# Designing a nanobody against a DjlA domain protein

The target is a co-chaperone DjlA N-terminal domain-containing protein from Lentisphaerota.

Target sequence: MELADPKVIYADILIALANADDIVDPREREMLDGIFTQMGLGEETVAKLWLTPRTLDVAEALLKDITDARFKRCLLKDCYLLAYADEDIEPGESKFIKAMQGASGLDDDVVDAIGEWVETAVAQQRKAAELFE

Starting nanobody, numbered sequentially along the chain: DVQLVESGGGLVQPGGSLRLSCAASESISVLNSMAWYRQGPGEQRELVAVIRPFDNLRYADSVKGRFTISRDNAKNMVYLLMSNLRPEDTAVYYCNRLHGGPWGQGTQVTVSS

Predicted complex (target, then binder):
């Protein structure tokens, strides 16, 4: 089924978030390409996705059609990681993430727990950078 | 654990306004869920307002349109702007993480003619 590859949908939404404010930070690009490689997405597929980023309303529609709760939790986690990484959250990113929170249909306590987890994960990453880099 | 200190309560006439403040001992980020609760005389503590990750806001029905939760992450502050206050808003108000740990002393709000 050529239209329903969950990995492609996942990447499509993250790329849309990265483009929410028109300019993609090289650090965000590197982070996303690492995620896509770990997911096993082919280089040609990823390159095509970067050429035609989705709009917010398309990304919402894509996520609403997903029923796998693990997919939704992982996606929201990666949205948070991408946006939180540089502490200066842009209005477009904030609007996009609020839309993904809603479209996911996840319970509020799950949404909150993911936020706490991401904050802890980023704090540990920053501590490691201070100690070992 | 994060320590939270509430302030800004007082005696106010019906229809009046107050702004409550909550000072956190540790950083507050856009990813934190912070909440205001209140407990009236002889009542159970109830959730009043929540600010969720990326400032997704929720309010109890009894305060919608009258109360506004906000935060200033650079100052580690959470606020509750209360307007058009009513006698039934009389309570001790507490700030906490949404599913957080120990309660502070709170700040008393009394709405009386």

All structures and changes in binding described here are computed predictions, and none has been measured.

1. The first trial combines P53I in the nanobody's CDR2 with L98R in CDR3. Predicted affinity is much higher, and this design becomes the incumbent. I53 keeps the proline's packing on target Y80 and adds G115, giving up contacts with D112 and Q101. L98 only grazed target D112, whereas the positively charged R98 forms a salt bridge with E116. The pose also shifts, and binder S33 gains hydrogen bonds to target E119, so neither change can be credited alone.

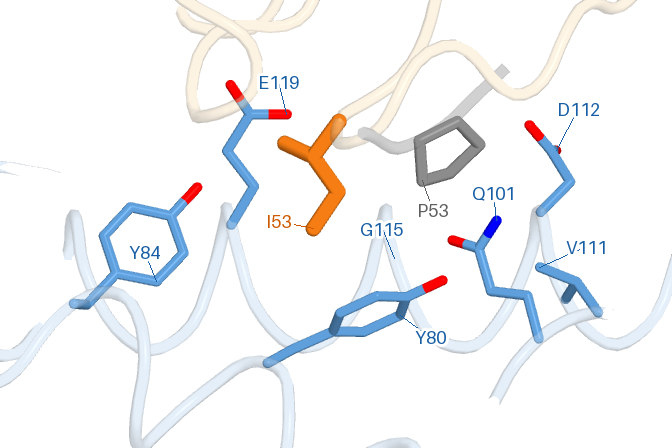
P53I near target Y80, D112 and G115, with the old side chain in gray, the new one in orange and target residues in blue. Here and below, any dashes link polar atoms that lie close in one sampled model; a bond that most other predictions lack is treated as absent in the text.

2. N32D and S33P alter neighboring positions in CDR1. The pair lowers predicted affinity and is dropped. N32 was only brushing target E119, and D32 finds no lasting partner. S33 made hydrogen bonds to E119 through both backbone and side chain, while proline merely rests against it. Proline has neither a backbone NH nor a hydroxyl to donate, a likely cost, though an extra acid near this acidic surface could also hurt.

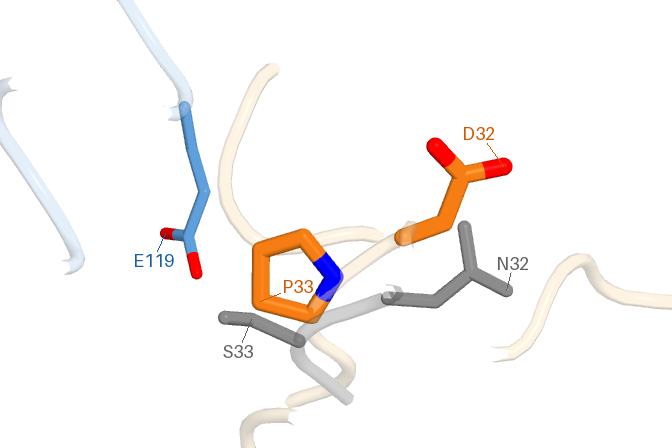
S33P and N32D beside target E119.

3. Next come L31F in CDR1 and F54R in CDR2. Predicted affinity is far lower, so the incumbent stays. L31 had packed against target A83, Y84 and I89, and F54 against Y80, A83, I89, S94 and I97. The variant cannot be placed reliably, leaving its contacts unknown. A charged arginine seems ill suited to this largely hydrophobic patch, but the bulkier F31 may share the blame.

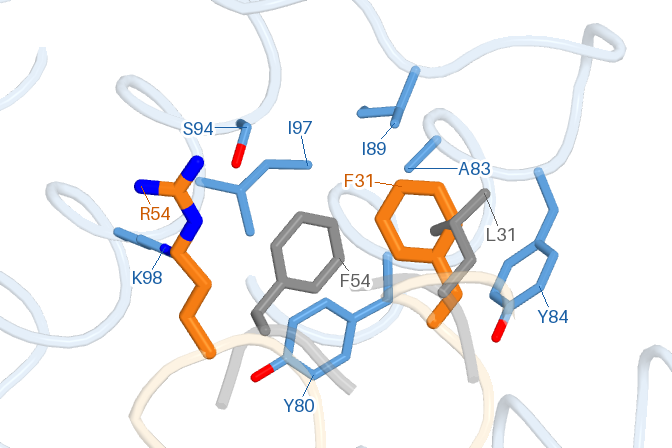
L31F and F54R laid onto the earlier design's pose, near target Y80, Y84, I89 and I97.

4. F54T is paired with R58K, both in CDR2. The result is a much lower predicted affinity, and neither is kept. T54 still touches target Y80 and I97 and picks up K98 and a hydrogen bond to Q101, but loses A83, I89 and S94. K58 stays against target D112 and forms a salt bridge with D109. Since that swap preserves charge, the missing aromatic ring is the likelier cause.

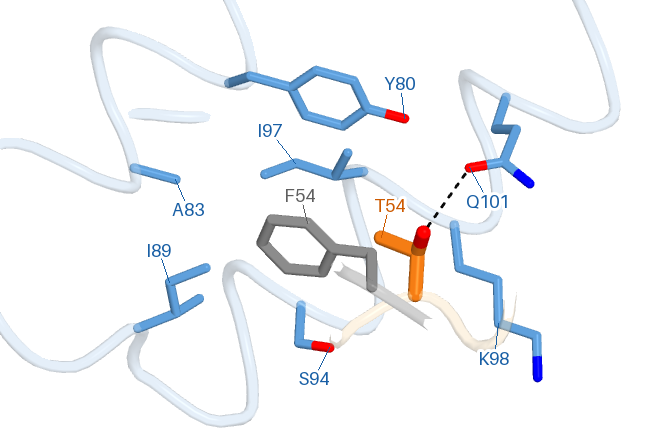
F54T among target Y80, A83, I89, I97 and Q101.

5. H99R changes CDR3 alone. Predicted affinity is lower, and H99 stays. The histidine sat against target E119 and T120, while the longer arginine just skims A113 and E116. The pose moves, and binder S33 loses its hydrogen bonds to E119. A positive charge apparently does little on an acidic surface if the side chain cannot settle beside a partner.

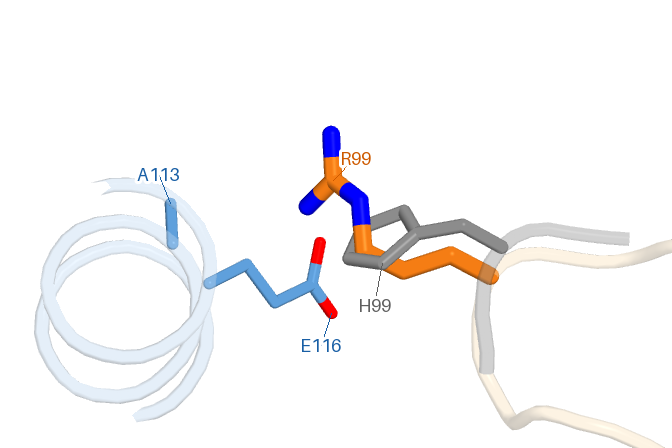
H99R near target A113 and E116, with the old binder laid onto the new pose.

6. This trial makes R58H in CDR2. Predicted affinity is about the same, and the incumbent stands. R58 lay against target D109 and D112, and the shorter histidine reaches only D112. The D109 contact seems to matter little in this design.

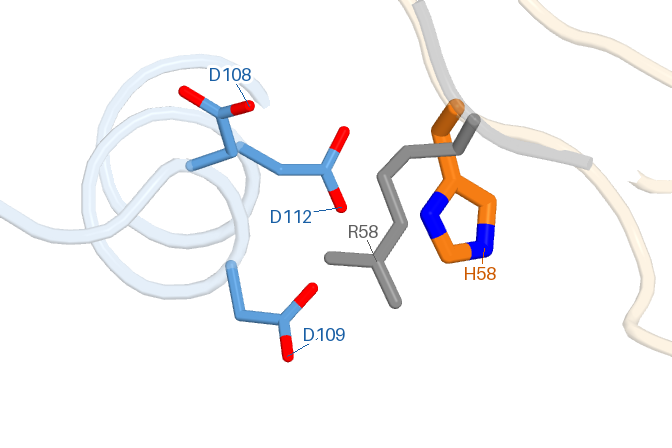
R58H near target D108, D109 and D112.

7. R52L and I53L put adjacent leucines into CDR2. Predicted affinity hardly moves, so neither is adopted. L52 remains against target D112 but gives up the arginine's salt bridges to D112 and E116. L53 keeps G115 and loses Y80. New contacts from binder F54 and N56 to target K98 may compensate, or those salt bridges may have been worth little.

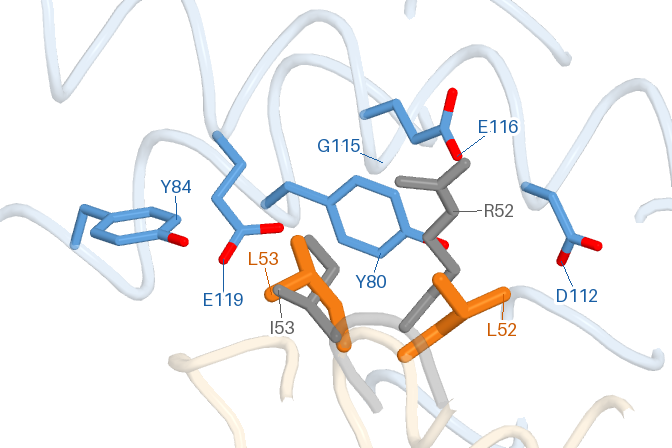
R52L and I53L near target Y80, D112, G115 and E116.

8. L31N in CDR1 comes with D55Y in CDR2. Together they give a lower predicted affinity and are set aside. The polar N31 loses leucine's packing on target A83, Y84 and I89 and its backbone hydrogen bond to Y84, making only glancing contact with the E87 to I89 loop. Y55 rests on target K98 but cannot replace the aspartate's salt bridge. Either loss could explain the drop.

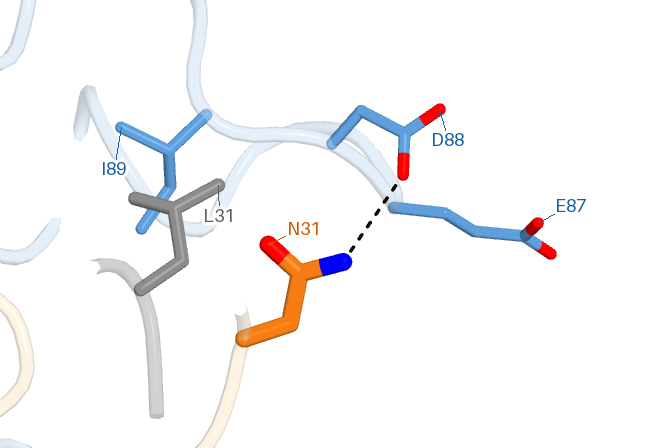
L31N near target E87, D88 and I89, with the old binder laid onto the new pose.

9. N56R is a single change in CDR2. Predicted affinity is higher, making this the new incumbent. N56 offered a hydrogen bond to the backbone of target D108. R56 forms salt bridges with D108 and D112 and packs against V111, while binder R52 loses its own bridge to D112. Arginine's reach and charge appear well matched to this acidic cluster.

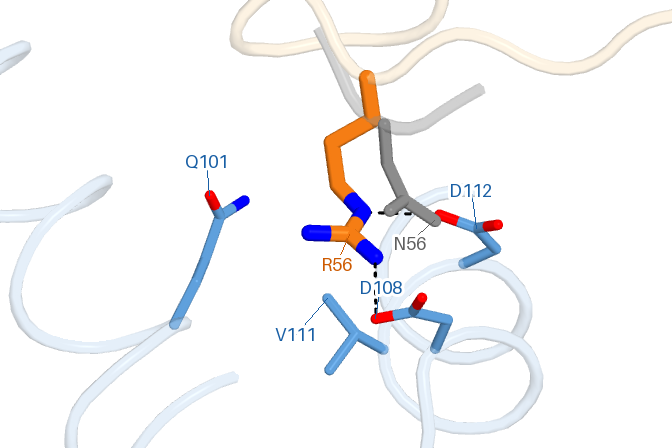
N56R among target Q101, D108, V111 and D112.

10. R52Y follows, also in CDR2. It raises predicted affinity and is carried forward. R52 touched target D112 and formed a salt bridge with E116, whereas tyrosine packs against both. Binder R56 also gains packing on D112. With R56 already pairing with that acid, covering the surface may be more useful here than another positive charge.

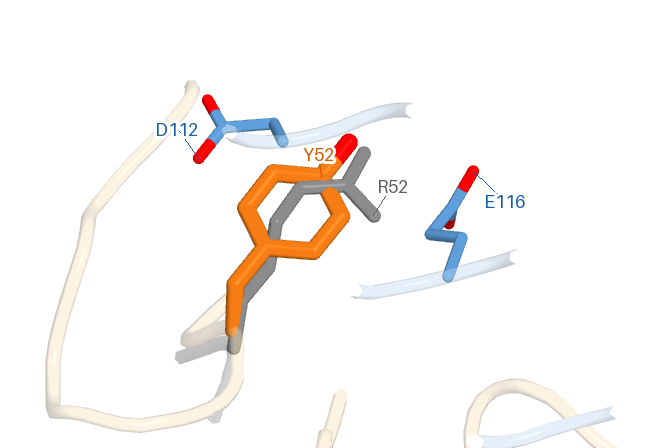
R52Y beside target D112 and E116.

11. L31D tests CDR1 with a single change. Predicted affinity comes out far lower, and the leucine is retained. Its packing on target A83 and Y84 disappears, along with the backbone hydrogen bond to Y84, and the aspartate ends up close to target D88. Lost hydrophobic contact and repulsion between the two acids probably both contribute.

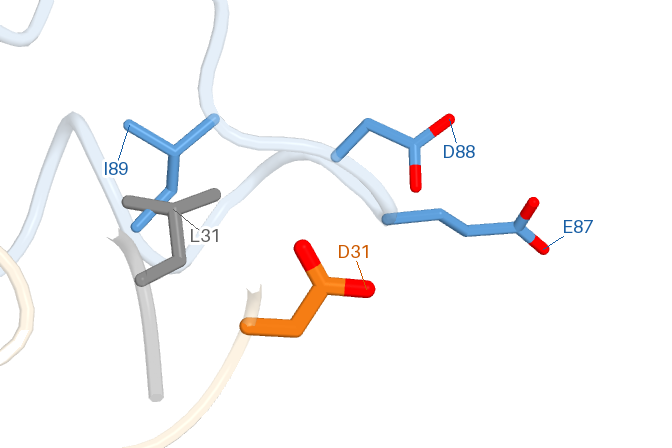
L31D near target E87, D88 and I89, with the old binder laid onto the new pose.

12. L31E in CDR1 is combined with F54L in CDR2. The incumbent holds, as the variant's predicted affinity is much lower. No dependable pose emerges to show what replaces L31's contacts with target A83 and Y84, or F54's with Y80, I89, S94, I97 and K98. Given trial 11, the acid at 31 might be enough to explain this, so the effect of leucine at 54 remains open.

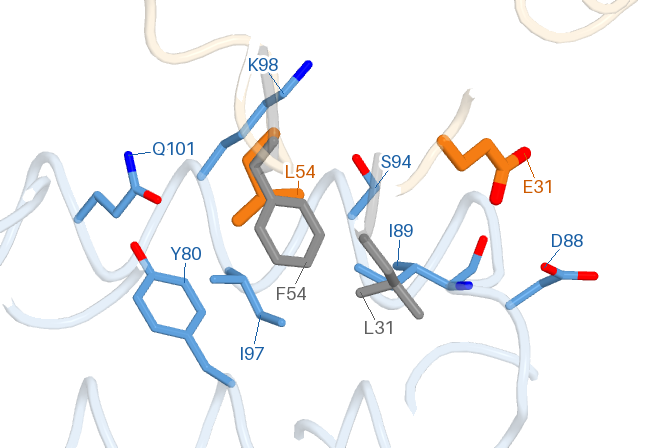
F54L and L31E near target Y80, D88, I89 and I97.

13. R98T shortens a CDR3 side chain. Predicted affinity is essentially unchanged, and R98 stays. The salt bridge to target E116 goes, leaving threonine in faint contact with E116 and E119. That bridge seems dispensable here, which hints that trial 1 owed more to P53I or the shifted pose.

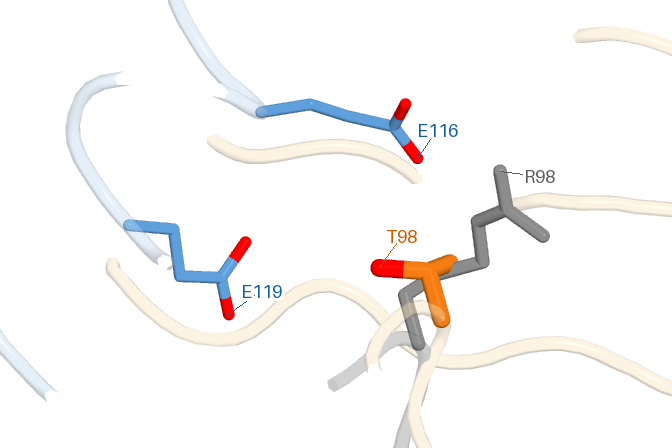
R98T near target E116 and E119.

14. S33P in CDR1 is now joined by R58S in CDR2. Far lower predicted affinity rules out the pair. Proline again trades the hydrogen bonds to target E119 for simple packing. R58, which in this incumbent forms salt bridges with target D109 and D112, gives way to a serine with no stable contact. Two sets of polar interactions vanish together, and their costs cannot be separated.

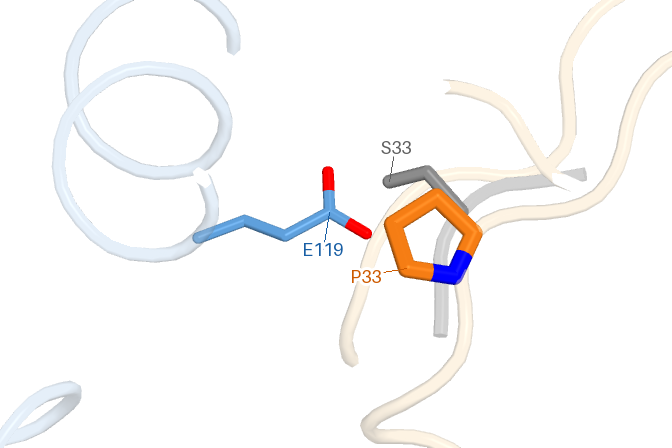
S33P beside target E119.

15. H99N places an asparagine in CDR3. Predicted affinity stays level, and the incumbent is unchanged. N99 loses the histidine's packing on target E116 and E119 but preserves its hydrogen bond to T120. Alongside trial 5, this suggests that the position suits a compact polar residue able to meet T120.

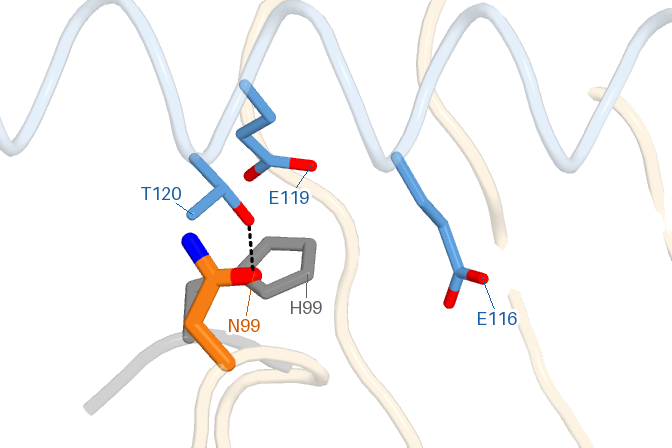
H99N near target E116, E119 and T120.

16. Y52M swaps a CDR2 ring for a flexible chain. There is little difference in predicted affinity, so Y52 remains. Methionine packs against the same target residues, D112 and E116, and binder I53 gains contact with E119. A sizeable uncharged side chain seems sufficient, aromatic or not.

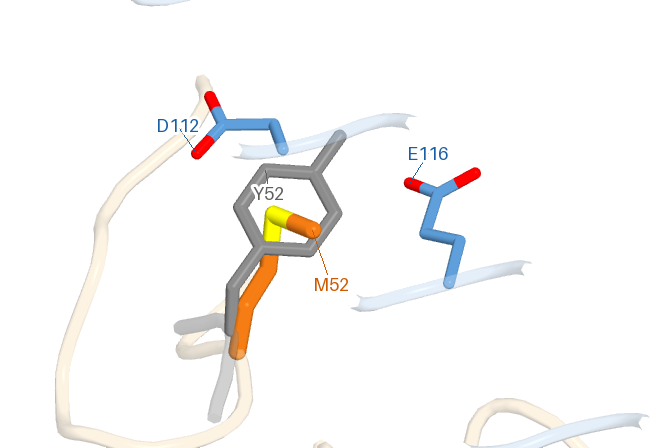
Y52M beside target D112 and E116.

17. S33N in CDR1 is tried with R56Y in CDR2. Predicted affinity is much lower, and both are discarded. S33 had hydrogen-bonded to target E119, and R56 had formed salt bridges with D108 and D112. The variant's pose is too uncertain to read. Removing the charge introduced in trial 9 is a plausible cause, but N33 may contribute too.

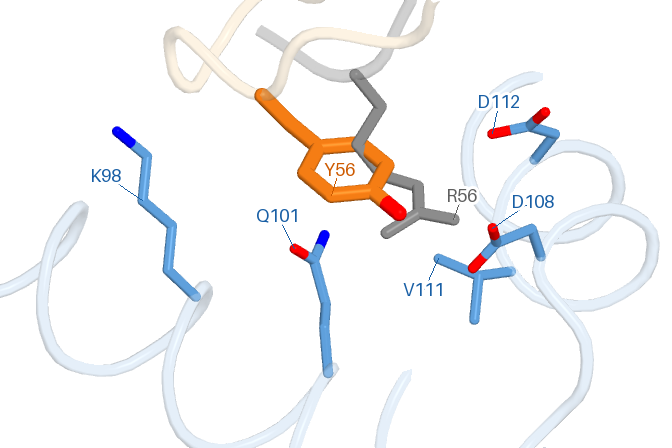
R56Y near target Q101, D108, V111 and D112.

The best design is the one from trial 10, carrying R52Y, P53I, N56R and L98R. Its predicted affinity is far higher than the starting nanobody's, and its modelled interface is moderately confident.

Final sequence: DVQLVESGGGLVQPGGSLRLSCAASESISVLNSMAWYRQGPGEQRELVAVIYIFDRLRYADSVKGRFTISRDNAKNMVYLLMSNLRPEDTAVYYCNRRHGGPWGQGTQVTVSS

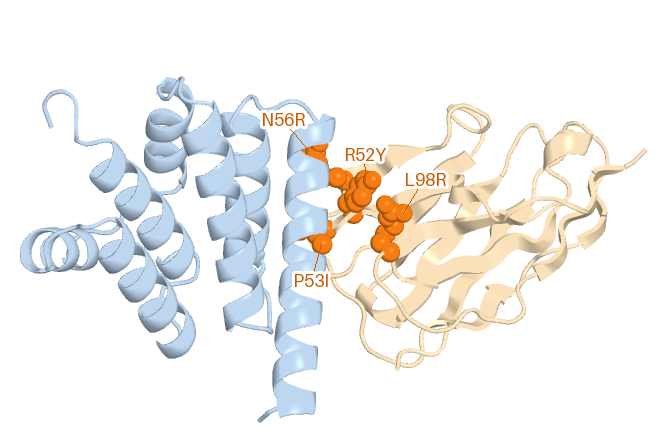
The whole final complex, with the target in pale blue, the binder in pale orange and side chains that differ from the start as orange spheres.

Against this target, the predictions favor hydrophobic side chains on the patch formed by Y80, A83, Y84, I89 and I97. Binder L31 and F54 cover it, with V30 and I53 alongside. Every variant that replaced L31 or F54 had lower predicted affinity, although F54 was never changed alone.

On the target's acidic surface, the predictions favor arginine at binder position 56, where it reaches D108 and D112, and an uncharged tyrosine or methionine at 52, lying over D112 and E116. They also favor keeping binder S33 to hydrogen-bond with target E119, and histidine or asparagine at 99 to meet T120. Binder R58 and R98 add salt bridges, but histidine and threonine respectively were tolerated in the designs where they were tried.

The predictions argue against an acid at binder position 31, close to target D88, and against arginine at 99. Proline at 33 also looks unfavorable, though it was only tested with other changes. Positive charge appears to help when it is well placed, and a salt bridge alone is no guarantee of higher predicted affinity.